# Editing a minibinder against a DUF3515 protein

The target was a DUF3515 domain-containing protein from Nocardioidaceae: MPRRRPVRTNAGAVACLALLTSGCTAGAVDVARTDPGDDAAACERLVDALPQTLADLERRDVDDAAATTAAAWGDPPIVLRCGVGEPASFDALSSCQITNGVAWYIPDEQITGRAVDITMTTIGREPGVEVRIPADYFPPAATMVGLAAPLTEHTEKVERCG

The starting design was an 87-residue minibinder: MIDGKLVKSIKNWDLYLLPTKDPDKDLYAGVAQDKEDKDRLFVLSGDPDNDKNVYVDEISPDDIDSAKDPKGMTEEEVIKFFEAFFG

Computed backbone of the complex, before any changes:
Amino acid sequence: MPRRRPVRTNAGAVACLALLTSGCTAGAVDVARTDPGDDAAACERLVDALPQTLADLERRDVDDAAATTAAAWGDPPIVLRCGVGEPASFDALSSCQITNGVAWYIPDEQITGRAVDITMTTIGREPGVEVRIPADYFPPAATMVGLAAPLTEHTEKVERCG
Amino acid sequence: MIDGKLVKSIKNWDLYLLPTKDPDKDLYAGVAQDKEDKDRLFVLSGDPDNDKNVYVDEISPDDIDSAKDPKGMTEEEVIKFFEAFFG
């Protein structure tokens, strides 16, 4: 029987800010929905198979509307979205980073050796998957490795990168 | 023990260069080793069909000498990708 405990807030903090203390950090991650179309069942299977721990971060809830197509870990969150198309910046001259058999596109300006936010998208797989990694969790290798097995099992390689 | 040249360290990672069998010479595979778990290894290697692509593959220690190394990269390229992926 799930009962949501009301958050007992520090009423002494500021009375005019009482609304901020009633729910400011307890919620699910707000994730923009995707439209996977015919891949909706595959996305649900992928999301159900994703690990509880990724890059040493614990999985957390996402908004109900995105729960079958998204997953999140940590705070700030790594966010995975299933059912995306190829990024507009990806073209025939773009490069891929192939980690344990999964090809990712990372925009060139993010491949710098500095801690920056990373947006990486699978290439040549259906459904397509986007992962956003906050700069806090630079470098991306642990995330790429942690996702390789579930992506190999639950997305289908339909083309090579390049 | 990795039989290669240690060329850079970042955080918990040591990068070794292993020469490839590529007849063009001066091309290498990178092996990144976790300092706290010496059995945790990644190979950084190039793609013969697209010089912008990089393979980053976890391997076991038993596979270092027999690892598939389809194409080496220059030392500068290996270090660049090590910094981008492990730095």

The site centred on a short target strand, Gln97 to Thr99, flanked by loop residues Cys96 and Asn100, with a helix carrying Met144 and Val145 nearby. A binder loop ran along that strand, making backbone hydrogen bonds through Val54 and Val56. Binder Phe42, on the fourth strand, rested against target Val145, while Phe85, on the second helix, lay against target Gln97 and Met144. Throughout, residues numbered above 87 belong to the target.

Every judgement of binding here came from a prediction of the interface, and the structures too were computed rather than measured. Each candidate was built on the best design so far, the baseline, and compared with it.

## The loop along the target strand

Predicted binding by the p.Val56Leu candidate surpassed that of the starting design. Binder Val56 had made backbone hydrogen bonds with target Ile98 and Asn100. Leucine kept them and also packed against Thr99, presumably because its extra carbon gave it the reach. The edit was carried forward.

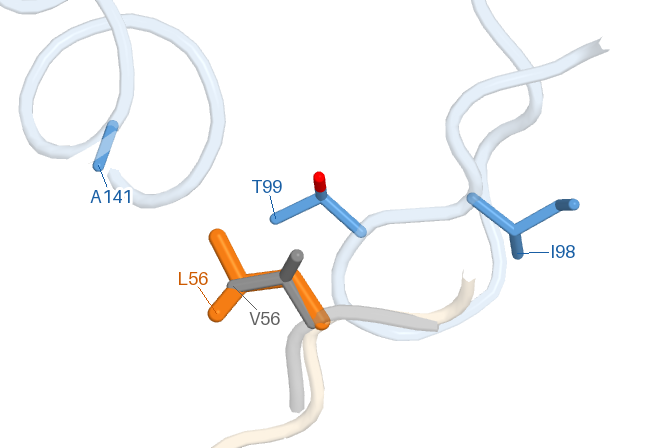
The p.Val56Leu edit, with the old side chain in gray, the new one in orange, and target Ile98, Thr99 and Ala141 in blue. Only one of the repeated predictions is pictured each time, with dashes for its possible hydrogen bonds; the description keeps to bonds found in a majority of the models.

When the binder took on p.Asn53Gly, the result was a loss of predicted binding. Asn53 had hydrogen bonded to the backbone of target Cys96 and leaned on Ile98, whereas glycine only grazed Cys96. Binder Leu56 also lost its Thr99 contact and its bond to Asn100, suggesting that removing the side chain loosened the neighbouring loop. The baseline stood.

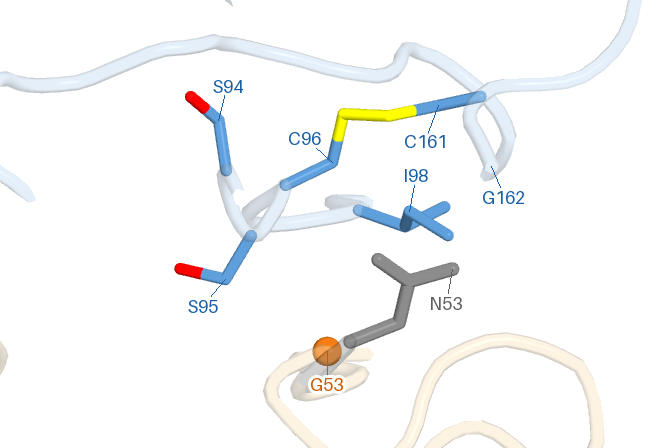
The p.Asn53Gly edit beside target Cys96, Ile98 and Cys161.

The modelled interaction of the candidate with p.Asn53Tyr and p.Phe86Tyr lost strength against the baseline. Tyr53 packed against target Ile98, Arg160 and Cys161, hydrogen bonding to Arg160 and the Cys161 backbone. Tyr86 settled on Ala141, where phenylalanine had only brushed Pro139. However, the bond from position 53 to Cys96 disappeared, as did that from Leu56 to Asn100. Those losses may have outweighed the gains, though the edits were not separated. Neither was kept.

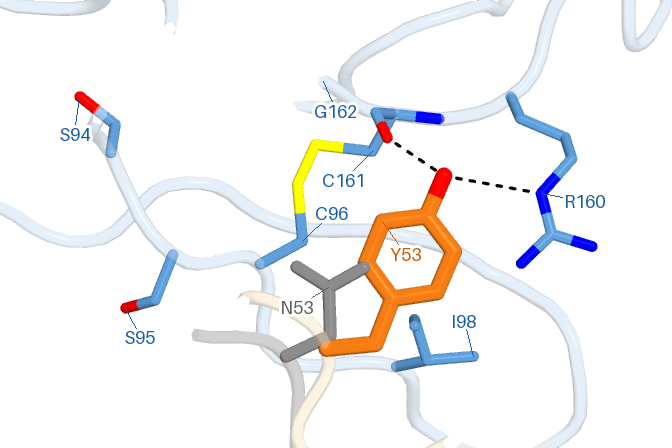
The p.Asn53Tyr edit with target Cys96, Ile98, Arg160 and Cys161.

With p.Asn53Ala and p.Glu58Tyr, predicted binding suffered badly. The candidate could not be placed reliably on the target, so there were no new contacts to read. In the baseline, Asn53 had bonded to target Cys96 and the Glu58 backbone to Asn100. Disturbing both ends of the paired stretch may have been too much, and the pair was dropped.

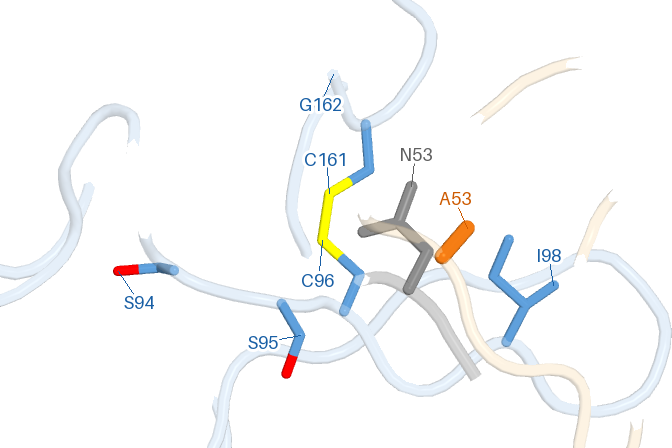
The p.Asn53Ala edit near target Ser95, Cys96 and Ile98.

With p.Leu27Glu and p.Tyr55Asn included, the binder was expected to outbind the baseline. Loop position 27 had no persistent target contact before or after, and Asn55 lay against target Ile98 as tyrosine had. The differences arose elsewhere: binder Asp49 formed a salt bridge with Arg160 and Val54 met Gln97, while Asp57 lost its bond to Asn100. A small resettling of the loop could explain the gain, but neither edit could be credited alone. Both joined the baseline.

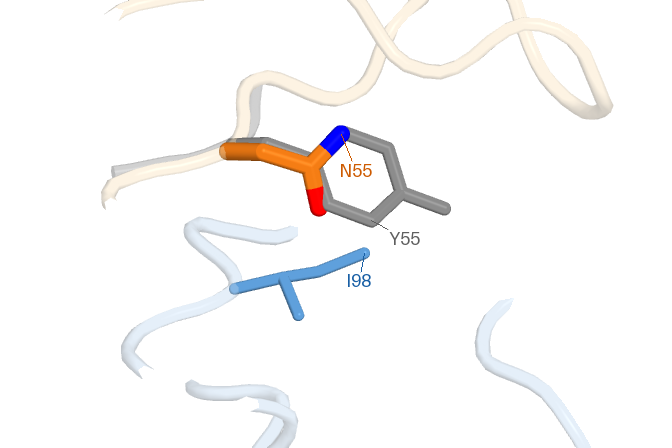
The p.Tyr55Asn edit next to target Ile98.

## The fourth strand and the adjoining loop

The modelled interface after p.Phe42His was plausibly more stable. Phenylalanine had packed against target Val145, which the smaller, more polar histidine scarcely reached. Meanwhile binder Asp57 regained its bond to the Asn100 backbone, and Glu58 added packing and a hydrogen bond to Asn100, although Val54 and Leu56 lost some packing. Less bulk at position 42 may have let the loop sit better around Asn100. Histidine was retained.

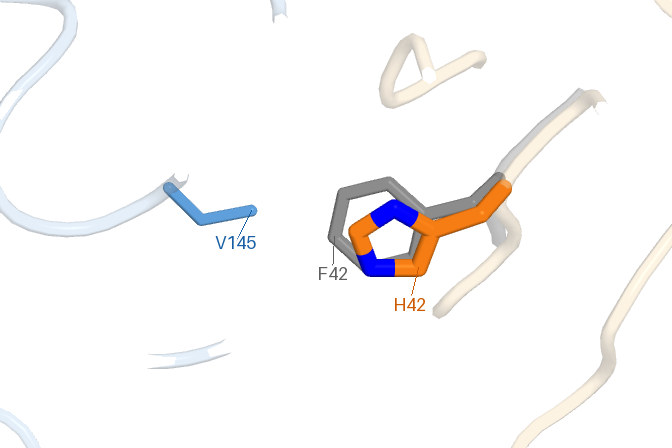
The p.Phe42His edit with target Val145.

Predicted binding by the candidate with p.Asn53Tyr alone trailed far behind that of the baseline. By now Asn53 was bonding to the backbones of both target Cys96 and Cys161. Tyrosine exchanged those bonds for packing on Ile98, and binder Asn50 lost its own bond to Cys161. A compact amide seemed to fit between these backbone groups in a way the ring could not, and asparagine stayed.

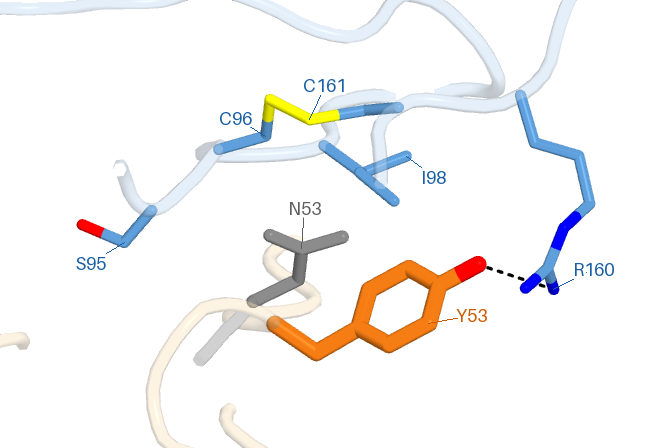
The p.Asn53Tyr edit among target Ser95, Cys96, Ile98 and Cys161.

## The second helix and the ends of the paired loop

Giving the binder p.Ala84Val resulted in a large loss of predicted binding. Ala84, on the second helix, had fitted against target Ile111 and Thr112, and valine kept only Ile111. Binder Phe81 also came off Ile111, and Phe85 off Ile106 and Pro140. The branched side chain, a poorer helix former, probably disturbed how the helix sat on the target. It was rejected.

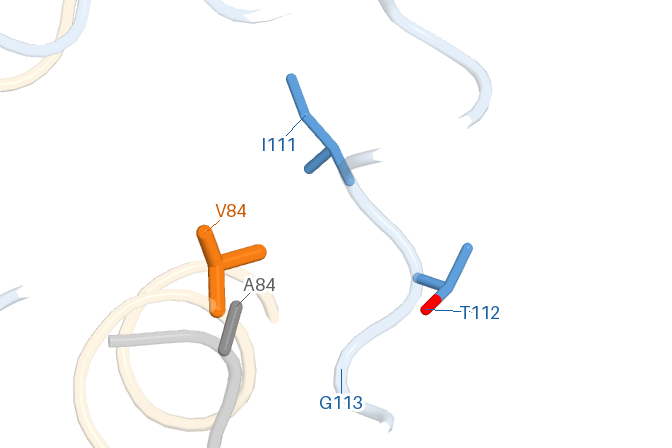
The p.Ala84Val edit facing target Ile111, Thr112 and Gly113.

The computed interaction of the candidate with p.His42Met and p.Asp57Thr lost much of the baseline's strength. Methionine, like histidine, hardly met target Val145, while threonine gave up aspartate's bond to the Asn100 backbone. Binder Leu56 recovered Thr99, but Glu58 left Val145, and Phe81 and Ala84 left Ile111. The missing bond was a reasonable suspect, though either edit could have contributed. Both were discarded.

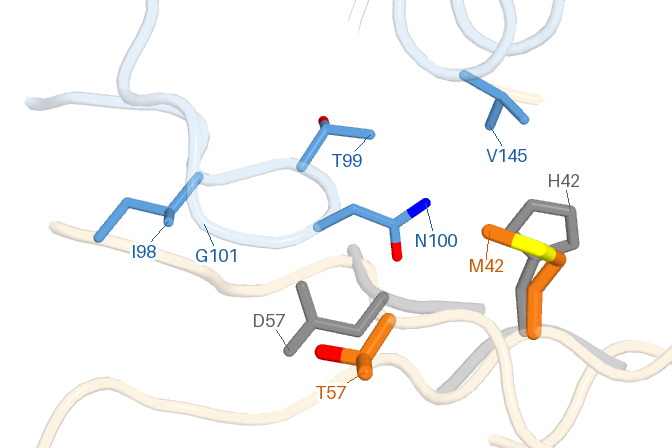
The p.Asp57Thr and p.His42Met edits with target Thr99, Asn100 and Val145.

As for p.Asn53Gln with p.Glu58Ile, predicted binding suffered severely. No dependable bound arrangement emerged. Glutamine would push the amide that had bonded to target Cys96 and Cys161 a carbon farther out, and isoleucine could not reproduce the side-chain bond from Glu58 to Asn100. Either might have mattered, and the baseline was unchanged.

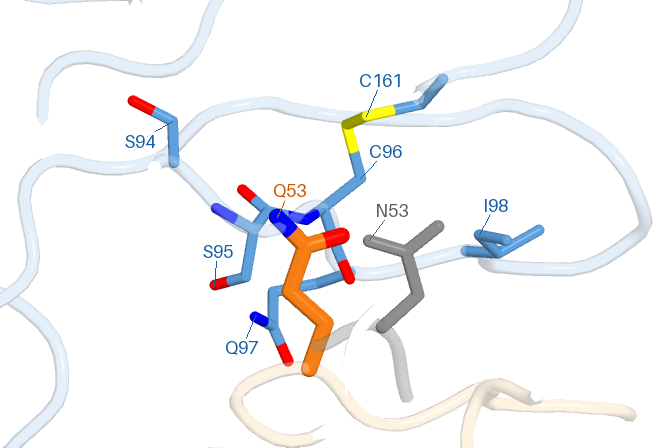
The p.Asn53Gln edit, laid onto the earlier design's pose, near target Cys96, Gln97 and Cys161.

Carrying p.Leu44Ile and p.Glu83Asn, the binder was predicted to outbind the baseline. Position 44, on the fourth strand, made no lasting target contact in either form, and helix position 83 merely skimmed target Gly113 and Phe138 afterwards. Binder Asp47 gained packing on Ile98 and Leu56 on Gln97, while Lys52 left Ser94 and Ala84 left Thr112. These exchanges did not clearly explain the improvement. Both edits were carried forward.

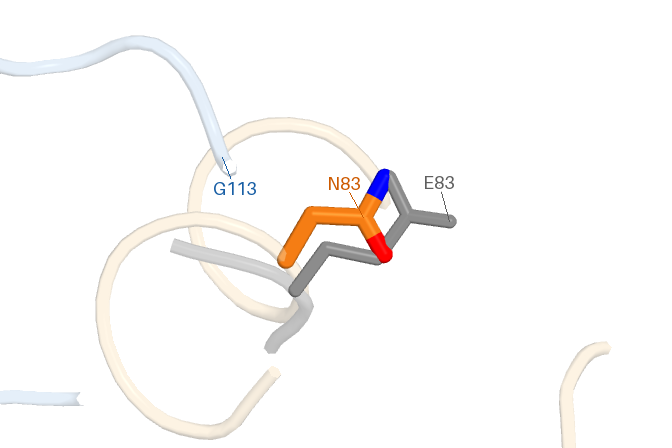
The p.Glu83Asn edit beside target Gly113.

The modelled interface after p.Asp57Ser was plausibly much less stable. Serine lost the bond to the target Asn100 backbone, and a restored backbone bond between binder Leu56 and Asn100 did not compensate. Threonine had lost the same contact, which suggested that a short hydroxyl side chain lacked the reach or charge needed here. Aspartate remained.

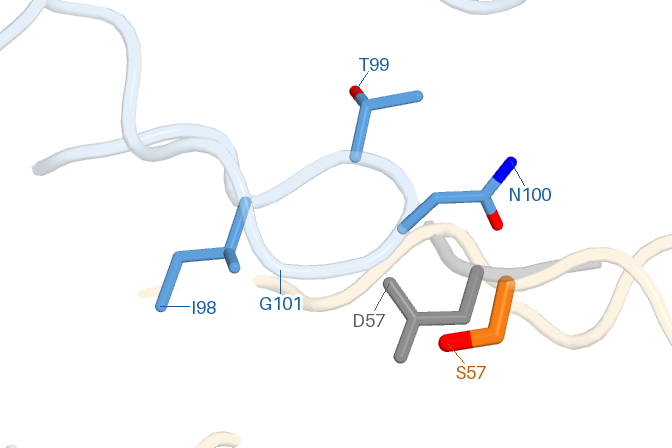
The p.Asp57Ser edit along target Ile98, Thr99, Asn100 and Gly101.

## The aromatic face of the second helix

Predicted binding by the p.Phe81Trp candidate resembled that of the baseline. Tryptophan kept phenylalanine's contact with target Ile111 and extended to Gln97, which binder Val54 also picked up. Against that, Ala84 lost Ile111 and Asp47 lost Ile98. The larger ring appeared to be accommodated without net benefit, so it was not adopted.

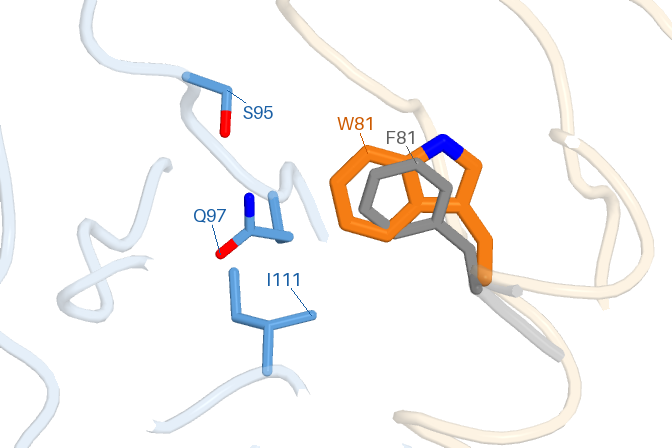
The p.Phe81Trp edit with target Ser95, Gln97 and Ile111.

When the binder took on p.Phe85Leu, the result was a steep fall in predicted binding. The Phe85 ring had packed among target Gln97, Ile106, Pro140 and Met144. Leucine preserved the backbone bond to Ala141 but packed only against Met144. Hydrophobicity alone seemed insufficient, since covering this largely nonpolar patch probably took a broad, flat ring. The edit was dropped.

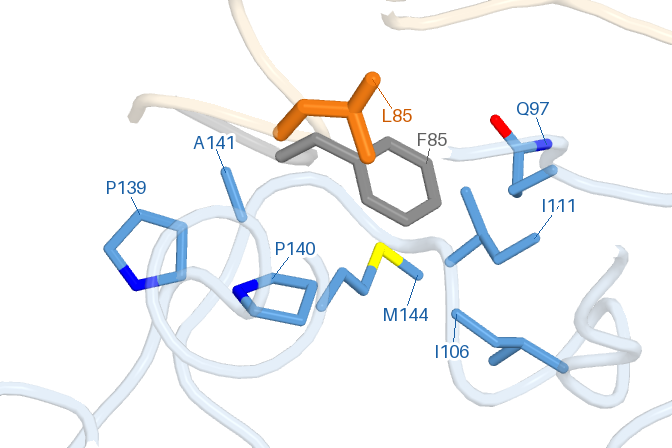
The p.Phe85Leu edit amid target Gln97, Ile106, Pro140, Ala141 and Met144.

The modelled interaction of the candidate with p.Ala84Glu and p.Phe85Tyr weakened greatly against the baseline. Glu84 added hydrogen bonds to the backbones of target Thr112 and Gly113, and Tyr85 bonded to Gln97. Yet the ring no longer met Ile106, and binder Phe81 lost Ile111. The new bonds may not have repaid the cost of stripping water from polar groups and upsetting the packing. The blame could not be divided, and neither edit was kept.

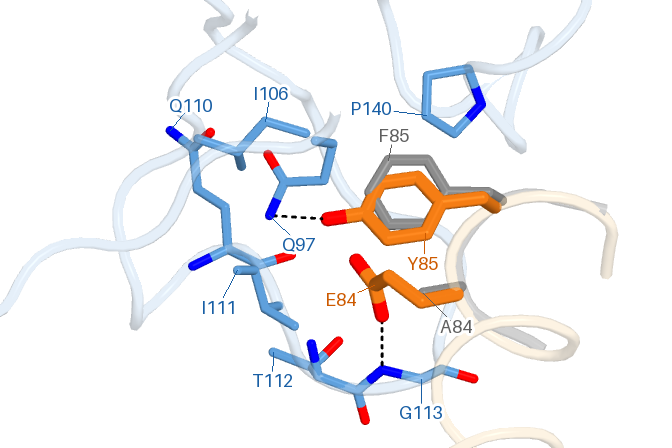
The p.Phe85Tyr and p.Ala84Glu edits with target Gln97, Ile106, Ile111, Thr112 and Gly113.

In the case of p.Asn53Trp with p.Phe85Trp, predicted binding suffered heavily. Trp53 lay on target Ile98 and Arg160 and still bonded to Cys161, but no longer to Cys96. Trp85 kept phenylalanine's packing partners and added Ile111, yet lost the backbone bond to Ala141, while binder Phe81 and Ala84 came away from Ile111. Crowding at either site could have been responsible, and both edits were set aside.

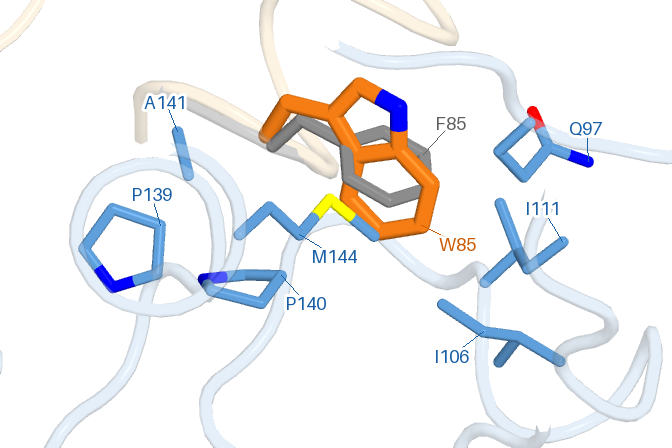
The p.Phe85Trp edit among target Gln97, Ile106, Ile111, Ala141 and Met144.

## The loop from the target's C terminus to its strand

With p.Asn50Leu included, the binder was expected to fall far short of the baseline. Asn50 had hydrogen bonded to the backbone of target Cys161, which a leucine side chain cannot do. The candidate had no trustworthy placement, so it was unclear whether the cause was that bond or a change in loop shape. Asparagine was kept.

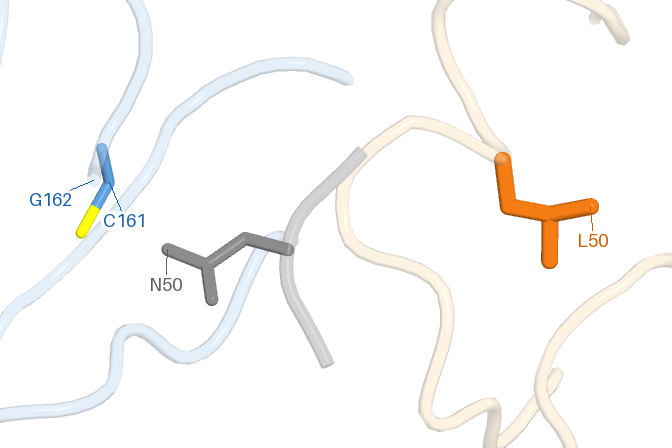
The p.Asn50Leu edit, superimposed on the earlier design's pose, beside target Cys161 and Gly162.

The computed interface after p.Lys52Asp and p.Leu56Gln was plausibly less stable. Lysine's long side chain had rested on target Leu93 and Ser95, which the shorter aspartate hardly reached. Gln56 made backbone bonds with Ile98 and Asn100 but lacked leucine's packing on Gln97, and binder Phe81 and Ala84 lost Ile111. Both edits reduced nonpolar surface, a possible cause that could not be assigned to either alone. Neither was adopted.

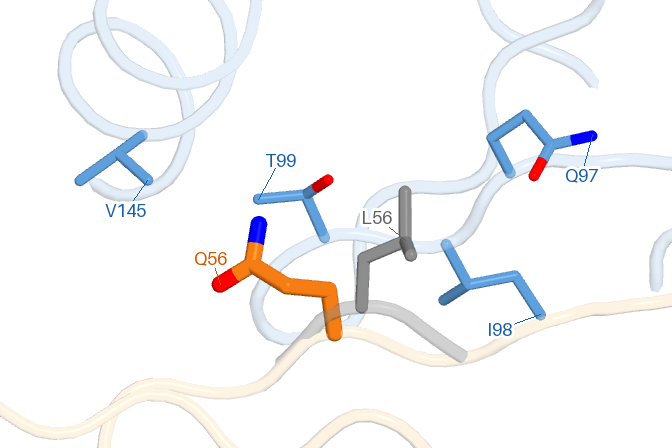
The p.Leu56Gln edit with target Gln97, Ile98, Thr99 and Val145.

## The interface as a whole

The best design carried p.Leu27Glu, p.Phe42His, p.Leu44Ile, p.Tyr55Asn, p.Val56Leu and p.Glu83Asn. It was predicted to bind far better than the starting design, and its interface was modelled with confidence.

Its sequence was: MIDGKLVKSIKNWDLYLLPTKDPDKDEYAGVAQDKEDKDRLHVISGDPDNDKNVNLDEISPDDIDSAKDPKGMTEEEVIKFFNAFFG

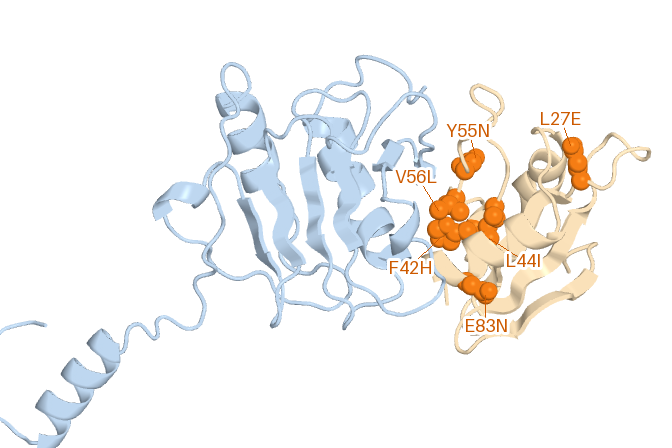
The whole final complex, with the target in pale blue, the binder in pale orange, and side chains that differ from the start as orange spheres.

Against this target, the predictions favoured a binder loop paired through the backbones of Val54 and Leu56 with target Cys96 and Ile98, and secured at each end by polar side chains. At one end, binder Asn50 and Asn53 bonded to the target's cysteine backbones, beside the salt bridge from Asp49 to Arg160. At the other, Asp57 and Glu58 held target Asn100. Leucine was preferred to valine at position 56, and histidine to phenylalanine at 42. On the helix, the models favoured a small alanine at 84 and phenylalanine at 85, while position 81 accepted phenylalanine or tryptophan.

The predictions argued against replacing Asn53, putting leucine at 50 or a short hydroxyl side chain at 57, enlarging Ala84, or giving up the ring at 85. Tyrosine or tryptophan at 85, more hydrophobic residues at 58, and aspartate at 52 with glutamine at 56 also fared poorly, though only as paired edits. Extra contacts offered little predicted benefit when they cost the bonds to the target backbone or the close packing of the helix.